Tuning a minibinder against a Bet v I/major latex protein domain

The target is a Bet v I/major latex protein domain-containing protein, a member of a plant family whose fold wraps a sheet and helices around a cavity. Its binding site combines a largely nonpolar surface of helices and strands with flanking loops that carry polar and charged groups.

Target sequence: MGVTGYSFEIESLVAADKMFKASAFDMPVLAPKLIPKVVKSAHVHGDGGVGSIKEFRLTEDMSYTYVKERIDVLDAENFVLKYSLVEGGTLGIELKSLTYQIKVDPSVNGGSVFKVAVELETMDGVEYTHEEINKKKEATVGSYKAIEAYLLSHP

Starting binder, 65 residues: MMTKEELQDKVVKLIKDMQEDGGMLSIFQAMFAAYPNGSSADSILDLTIEQLENVIESLEKQLSS

Backbone model:
């Protein structure tokens, strides 16, 4: 089947540079620190720019034991991030591809608009219903809302 | 009555159940939802029983919606 996906926008009180930094750079440091029972370790292979690989190793309690994400686009001037799942997770099981696109626009009141587009392609014989895609969208919206809440409570 | 470790293990199981996207993003959602506002804790290991119970309630609500 072809590529499918979803997109959304979140208006936020968090400044654009803080939302972008958290999304682009902070997760390999925060995840093993905050939830060591889920994320055993994380490593950045490369200089953190385009072509770099973020590797998250998970504990044996999780459904899969590692995830590798490649940075495809990193534009810190315009707050654009694109990254793709390249190894681990459900890649090769449910998904042929999974790519996230993020653009953060400053808003006039000092906050931001967080724009996300997700593209995915399923393995042959795997199809997601509209309801399943909407559930994934809601989970992704919730993920960025949770990051926002963390940033607001940890200035 | 659940021990602190049993509550931590329950949080971990809820995070596993939230793995919707096939990658890391839903784990990050659960990770940040596990931290109550105003907490200075550096780790889930440092949350109190009351804080862990609140996290569990929040995660269960997210899974049911």
């Amino acid at each position: 089947m072809g590529v499918t996906g979803y997109s959304f926008e979140i208006e936020s009180l968090v400044a654009a540079d803080k939302m972008f930094k958290a999304s682009a750079f902070d997760m390999p440091v925060l995840a093993p620190k905050l939830i060591p029972k889920v994320v055993k370790s994380a490593h950045v292979h490369g200089d953190g720019g385009v072509g770099s690989i973020k590797e998250f190793r998970l504990t044996e309690d999780m459904s899969y034991t590692y995830v590798k994400e490649r940075i495809d686009v990193l534009d810190a001037e315009n707050f654009v991030l694109k990254y793709s799942l390249v190894e681990g997770g459900t890649l090769g099981i449910e998904l042929k591809s999974l790519t996230y696109q993020i653009k953060v626009d400053p808003s006039v009141n000092g906050g931001s608009v967080f724009k996300v587009a997700v593209e995915l392609e399923t393995m042959d014989g795997v199809e997601y219903t509209h309801e399943e895609i909407n559930k994934k969208k809601e989970a992704t919206v919730g993920s960025y809302k949770a990051i926002e809440a963390y940033l607001l409570s940890h200035p | 009555m659940m021990t602190k470790e049993e509550l931590q293990d329950k949080v971990v199981k809820l995070i596993k159940d939230m793995q919707e996207d096939g990658g890391m993003l839903s784990i990050f959602q659960a990770m940040f939802a596990a931290y109550p506002n105003g907490s200075s804790a550096d780790s889930i290991l440092d949350l109190t029983i009351e804080q862990l119970e609140n996290v569990i309630e929040s995660l269960e609500k997210q899974l049911s919606s």

All structures and binding effects described here are computed, not measured. The binder's first helix lies against the target loops bearing Lys37 and Met62, its second helix meets the nonpolar surface, and the following loop runs along target Lys33 to Lys37. Each candidate carries edits to the best design so far, called the parent, and is compared with it.

1. With leucine in place of binder Gln19, it seems from the prediction that binding is far weaker. In the loop between the first two helices, glutamine hydrogen-bonds to both the side chain and backbone of target Ser63. Leucine cannot make these bonds and leans on target Met62 as the pose shifts. The polar anchor probably matters, and Gln19 stays.

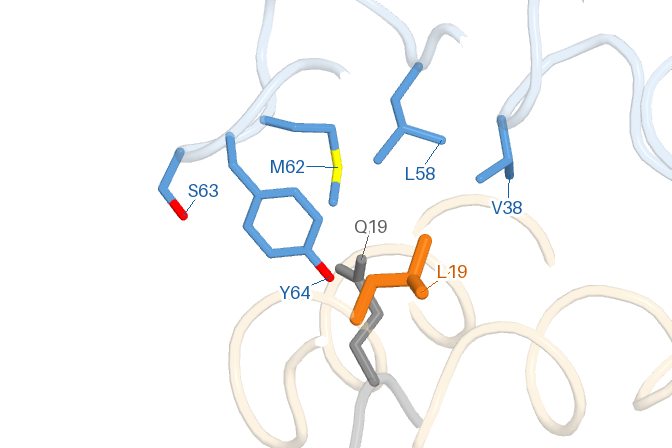
Leucine in place of Gln19 near target Met62, Ser63 and Tyr64, with the old side chain gray, the new one orange and target residues blue. Throughout, dashed lines are the polar contacts of just the one model drawn; some don't hold up in repeat predictions, and the text doesn't count them.

2. In silico, phenylalanine in place of binder Tyr35 should raise affinity. This loop residue gives up a hydrogen bond to the backbone of target Leu34 but still rests against that residue. A plain ring may suit the nonpolar neighbor better, although the contacts do not settle why. This candidate becomes the parent.

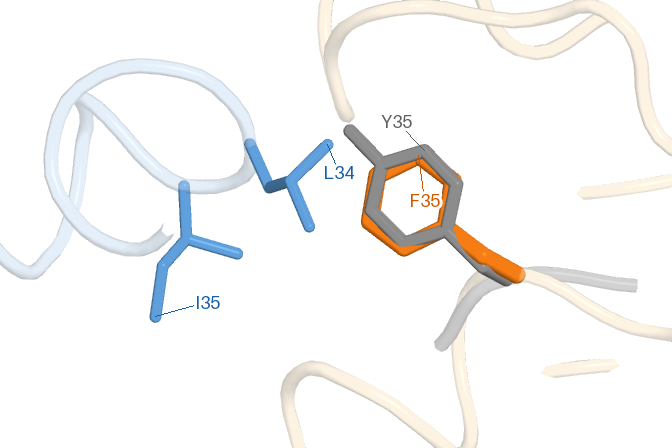
Phenylalanine in place of Tyr35 beside target Leu34 and Ile35.

3. The binder bearing tryptophan in place of Gly23 is predicted to engage the target far less tightly. The loop glycine's backbone hydrogen bond to target Tyr64 disappears, the pose moves, and tryptophan finds no lasting contact. The loop probably needs glycine's small size or flexibility, and the edit is discarded.

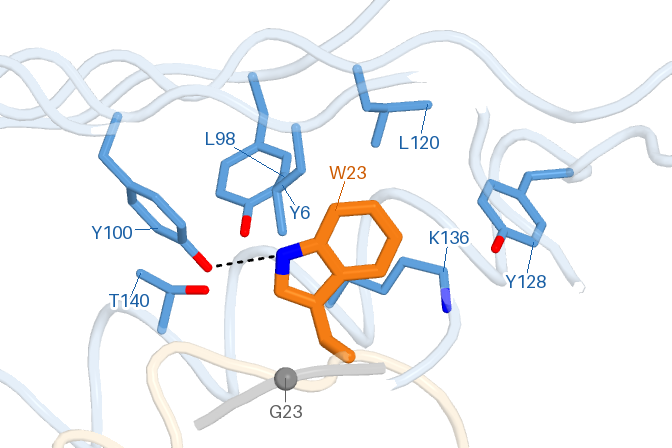
Tryptophan in place of Gly23 near target Tyr100, Lys136 and Thr140, with the old binder overlaid on the new pose.

4. When serine is introduced in place of binder Asp9, the modelled complex is about as tight as before. The salt bridge from the first helix to target Lys37 is lost with nothing to replace it, so it appears dispensable. The parent stands.

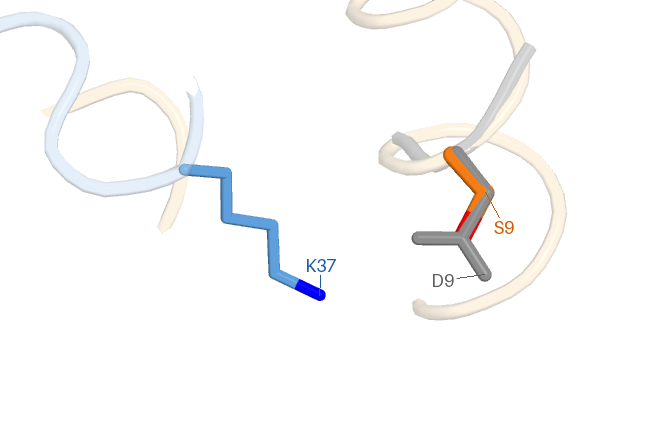
Serine in place of Asp9 near target Lys37.

5. The candidate with arginine in place of binder Lys16 brings no predicted gain or loss. Both long, positively charged side chains reach from the first helix to lie against target Met62, which may explain the tie. Lys16 remains.

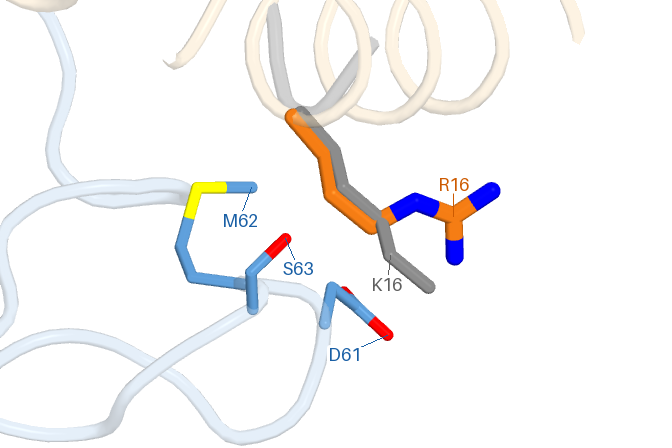
Arginine in place of Lys16 beside target Asp61, Met62 and Ser63.

6. What glutamine in place of binder Lys16 and histidine in place of Phe32 do together is sharply reduce predicted binding. No reliable pose emerges. In the parent, Phe32 on the second helix nestles among target Met27, Leu30, Ala146, Ile147 and Tyr150. Polar histidine may suit that pocket poorly, but the edits are not tested separately, and both are dropped.

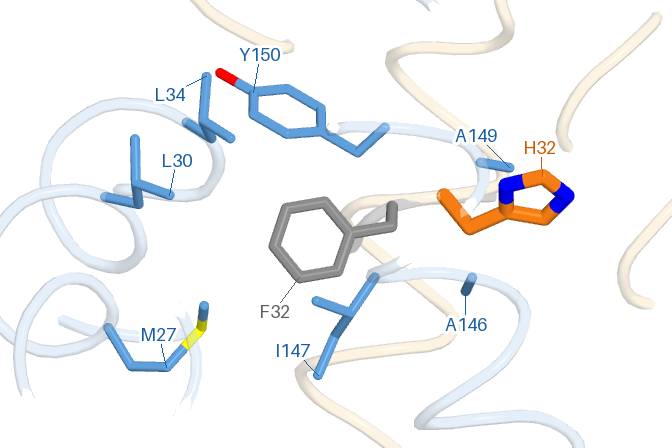
Histidine in place of Phe32 near target Met27, Leu30, Ile147 and Tyr150, with the candidate overlaid on the earlier pose.

7. With phenylalanine in place of binder Val12, the model suggests much weaker binding. Valine on the first helix touches target Lys37, Val38 and Asp61. The ring instead spreads across target Ile35 to Val38, and binder Gln8 loses its hold on target Lys37. The extra bulk may unseat the helix, so Val12 stays.

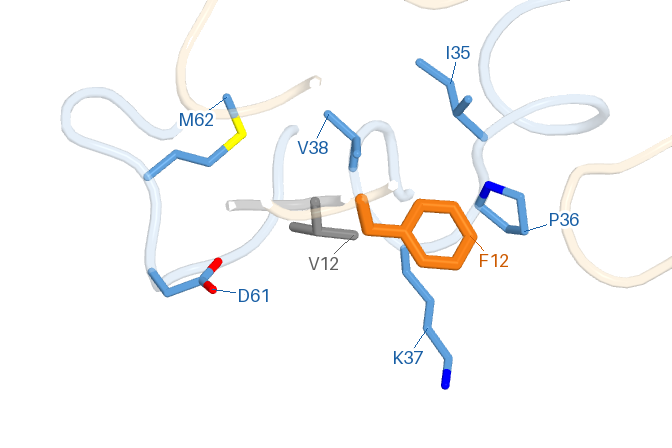
Phenylalanine in place of Val12 beside target Ile35, Pro36, Lys37 and Val38.

8. In silico, tryptophan in place of binder Lys16 with valine in place of Phe32 should greatly lower affinity. The complex cannot be placed with confidence. Valine may underfill the Phe32 pocket, or tryptophan may crowd target Met62. Neither edit can be singled out, and neither is kept.

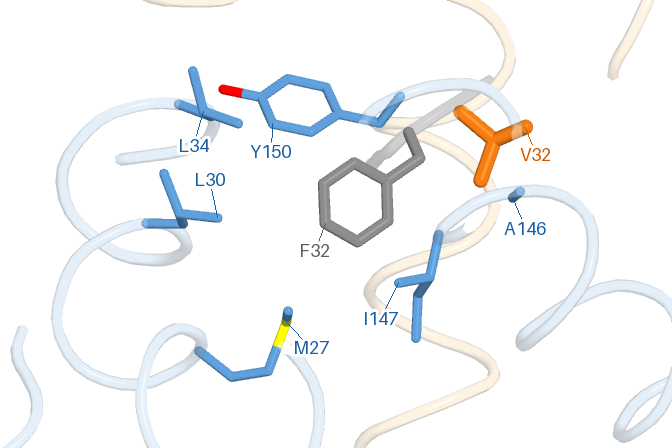
Valine in place of Phe32 near target Met27, Leu30, Ile147 and Tyr150, with the candidate overlaid on the earlier pose.

9. The binder bearing tryptophan in place of Ile15 is expected to hold the target far less tightly. This first-helix position keeps its contact with target Val38 and adds Ile35, but binder Gln8, Val12 and Phe32 each lose an interaction. A large ring seems to disturb the surrounding fit, and the parent stands.

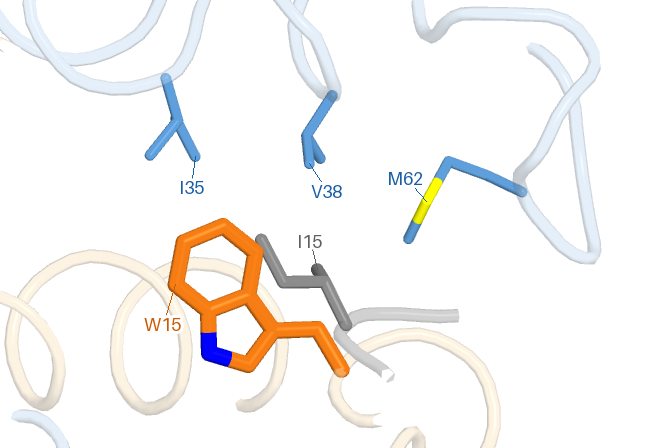
Tryptophan in place of Ile15 near target Ile35, Val38 and Met62.

10. When lysine in place of binder Glu20 and methionine in place of Ala34 are introduced, the predicted complex is tighter. Loop position 20 loses its salt bridge to target Lys135 and its contact with Ala139, but keeps a backbone hydrogen bond to Lys136. On the second helix, methionine reaches target Ile35, where alanine makes no steady contact. That packing may help, though the credit cannot be divided. Both edits pass into the new parent.

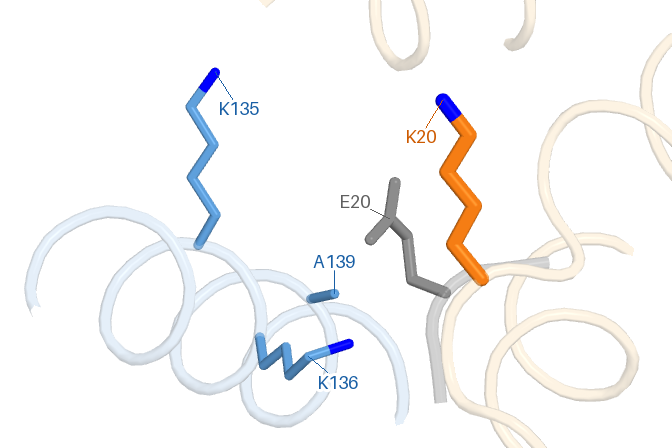
Lysine in place of Glu20 near target Lys135, Lys136 and Ala139.

11. The candidate with isoleucine in place of binder Met34 shows no real change in computed binding. The shorter, branched side chain only grazes target Ile35, which suggests that close packing here is not essential. Met34 is retained.

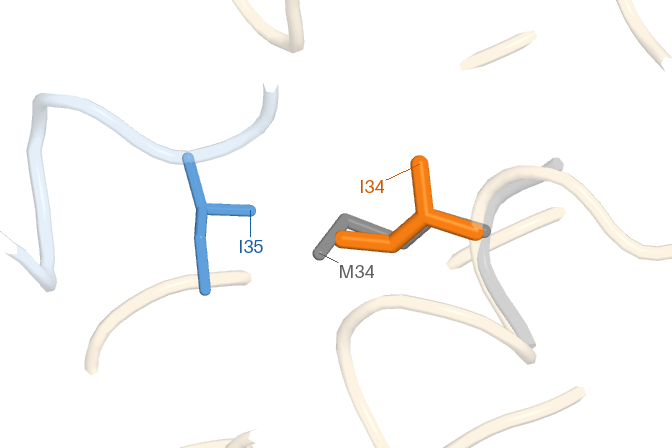
Isoleucine in place of Met34 near target Ile35.

12. What leucine in place of binder Asp9 does is reduce predicted binding. The salt bridge to target Lys37 goes, and leucine merely brushes target Asp61. Since serine is tolerated without that bridge, likelier causes are a greasy side chain among charges or the accompanying loss of binder Gln8's hydrogen bond to Lys37. Asp9 stays.

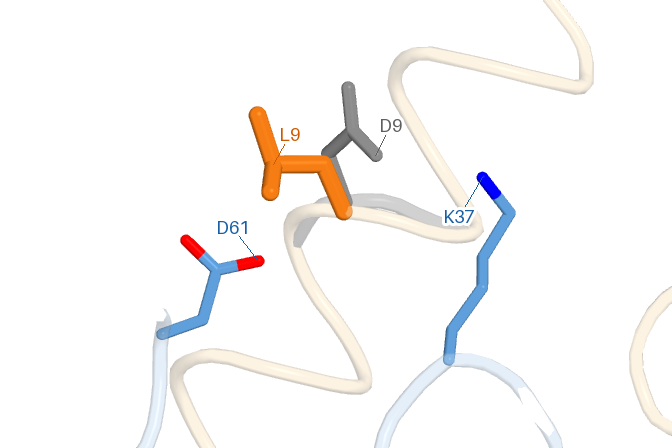
Leucine in place of Asp9 near target Lys37 and Asp61.

13. With leucine in place of binder Gly23 and proline in place of Met31, predicted binding seems far weaker. No dependable pose is found. In the parent, Met31 lies against target Leu30, Ala31, Leu34 and Ile35. Proline may disrupt the second helix, and leucine may strain the glycine loop. Either could be responsible, and both are discarded.

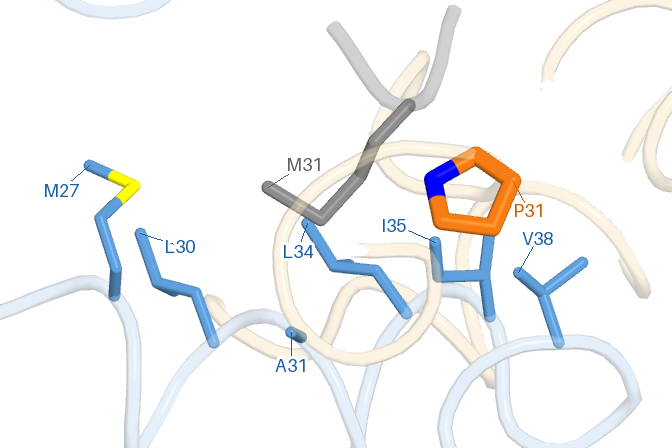
Proline in place of Met31 near target Leu30, Ala31, Leu34 and Ile35, with the candidate overlaid on the earlier pose.

14. In silico, glycine in place of binder Ser43 should leave affinity about the same. Both residues only skim target Lys33 and Leu34, so this loop side chain probably contributes little. The parent is unchanged.

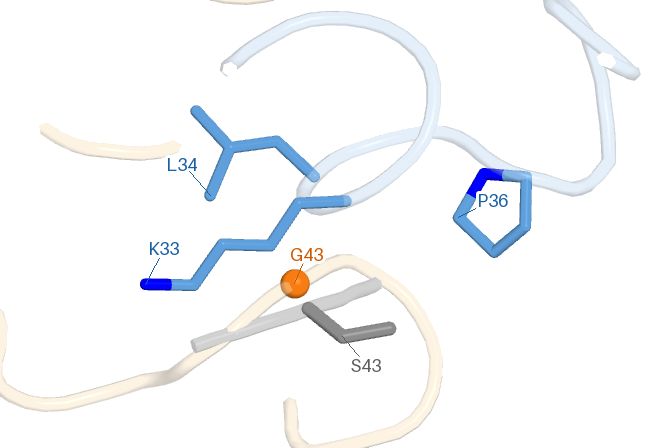
Glycine in place of Ser43 near target Lys33, Leu34 and Pro36.

15. The binder bearing serine in place of Gln29 is modelled to engage the target about as tightly as the parent. Serine on the second helix loses contact with target Gly142 but preserves a hydrogen bond to Ser143. A small polar group appears sufficient, but with no gain, Gln29 remains.

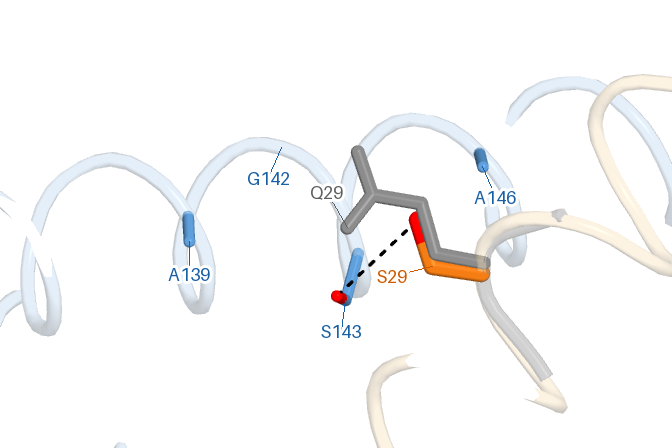
Serine in place of Gln29 beside target Gly142 and Ser143.

16. When methionine is introduced in place of binder Ile44, the computed complex is tighter. This loop residue keeps its backbone hydrogen bond to target Leu34, while its side-chain reach extends from target Pro36 to include Ile35 and Lys37. The longer, unbranched chain probably follows the target loop more closely. This candidate becomes the parent.

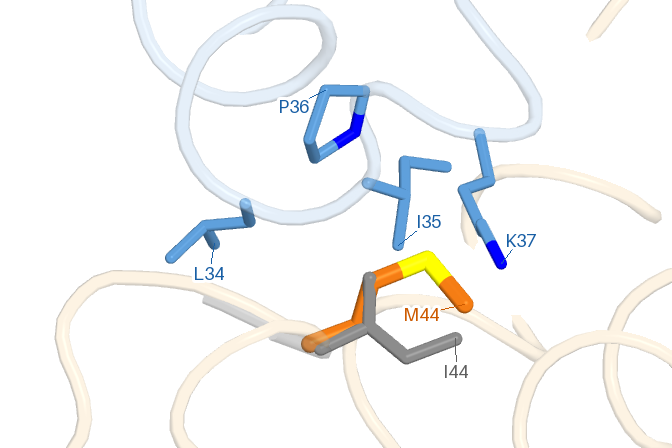
Methionine in place of Ile44 along target Leu34, Ile35, Pro36 and Lys37.

17. The candidate with serine in place of binder Met24 is dropped, as its predicted binding is weaker. Methionine, at the start of the second helix, covers target Phe56, Leu58 and Val67. Serine keeps only Phe56 of these and hydrogen-bonds to target Glu69. The new bonds apparently do not repay the lost nonpolar packing.

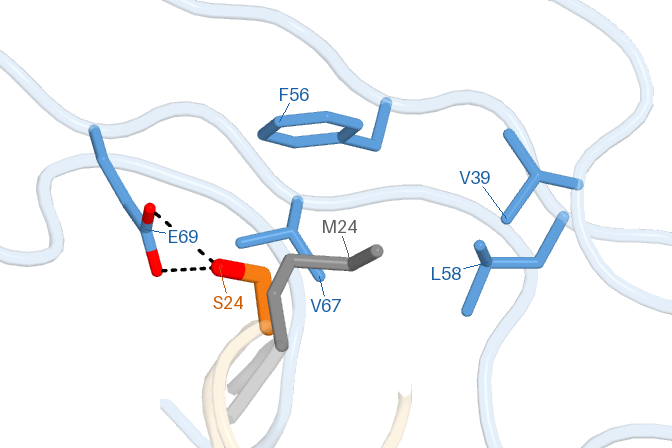
Serine in place of Met24 near target Phe56, Leu58, Val67 and Glu69.

18. What aspartate in place of binder Ser65 does is leave predicted binding much as it was. The terminal serine scarcely reaches target Lys135, and aspartate forms no stable contact despite its complementary charge. The edit is not kept.

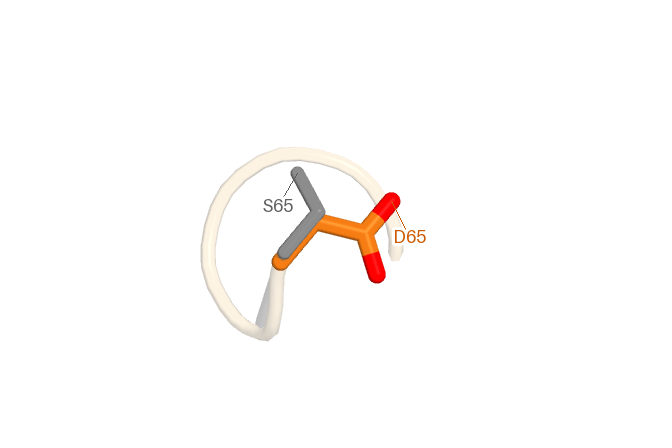
Aspartate in place of Ser65, with no target residue close enough to draw.

19. With tyrosine in place of binder Phe35 and glutamate in place of Ser43, binding seems weaker in the model. Tyrosine restores the hydrogen bond to target Leu34's backbone, glutamate makes only glancing contact with target Lys33 and Leu34, and binder Leu45 loses touch with target Pro36 and Lys37. The result agrees with candidate 2, although glutamate may share the blame. The parent stands.

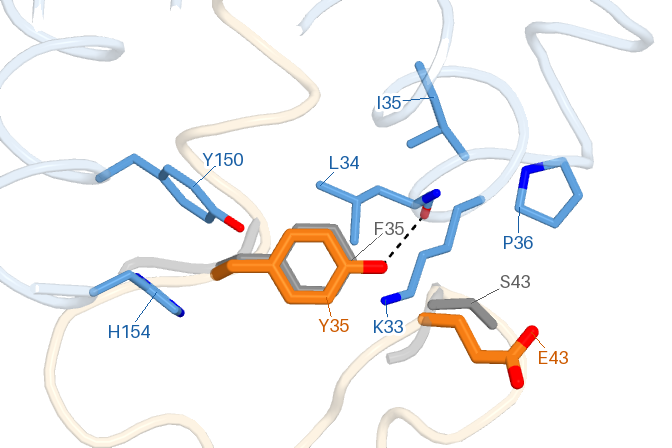
Tyrosine in place of Phe35 and glutamate in place of Ser43 near target Lys33, Leu34 and Tyr150.

The best design is candidate 16, which carries Lys20, Met34, Phe35 and Met44. It has a confidently modelled interface and is predicted to bind far better than the starting binder.

Final sequence: MMTKEELQDKVVKLIKDMQKDGGMLSIFQAMFAMFPNGSSADSMLDLTIEQLENVIESLEKQLSS

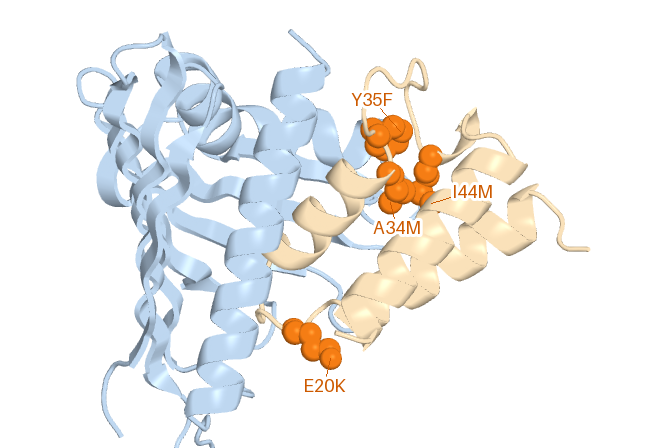
The final complex, with the target pale blue, the binder pale orange and side chains that differ from the start shown as orange spheres.

For this target, the predictions favor a nonpolar core on the binder's second helix. Met24 covers the target's strands and does better than serine, while Leu25 and Phe28 pack nearby but are never varied. Met31 and Phe32 also lie in this core, though the evidence for keeping them comes only from paired edits. Along target Leu34 to Lys37, the favored binder residues are phenylalanine at 35 and flexible methionine at 44. Lys20 and Met34 are favored as a pair.

In the binder's connecting loop, the predictions favor a hydrogen-bonding glutamine at 19 and glycine at 23, facing target Ser63 and Tyr64. On the first helix, they favor modest aliphatic side chains at 12 and 15 and a polar one at 9. Positions 16, 29, 43 and 65 each tolerate a polar or small replacement. The changes to avoid are large rings at 12, 15 or 23, leucine at 9 or 19, and trading core packing for hydrogen bonds.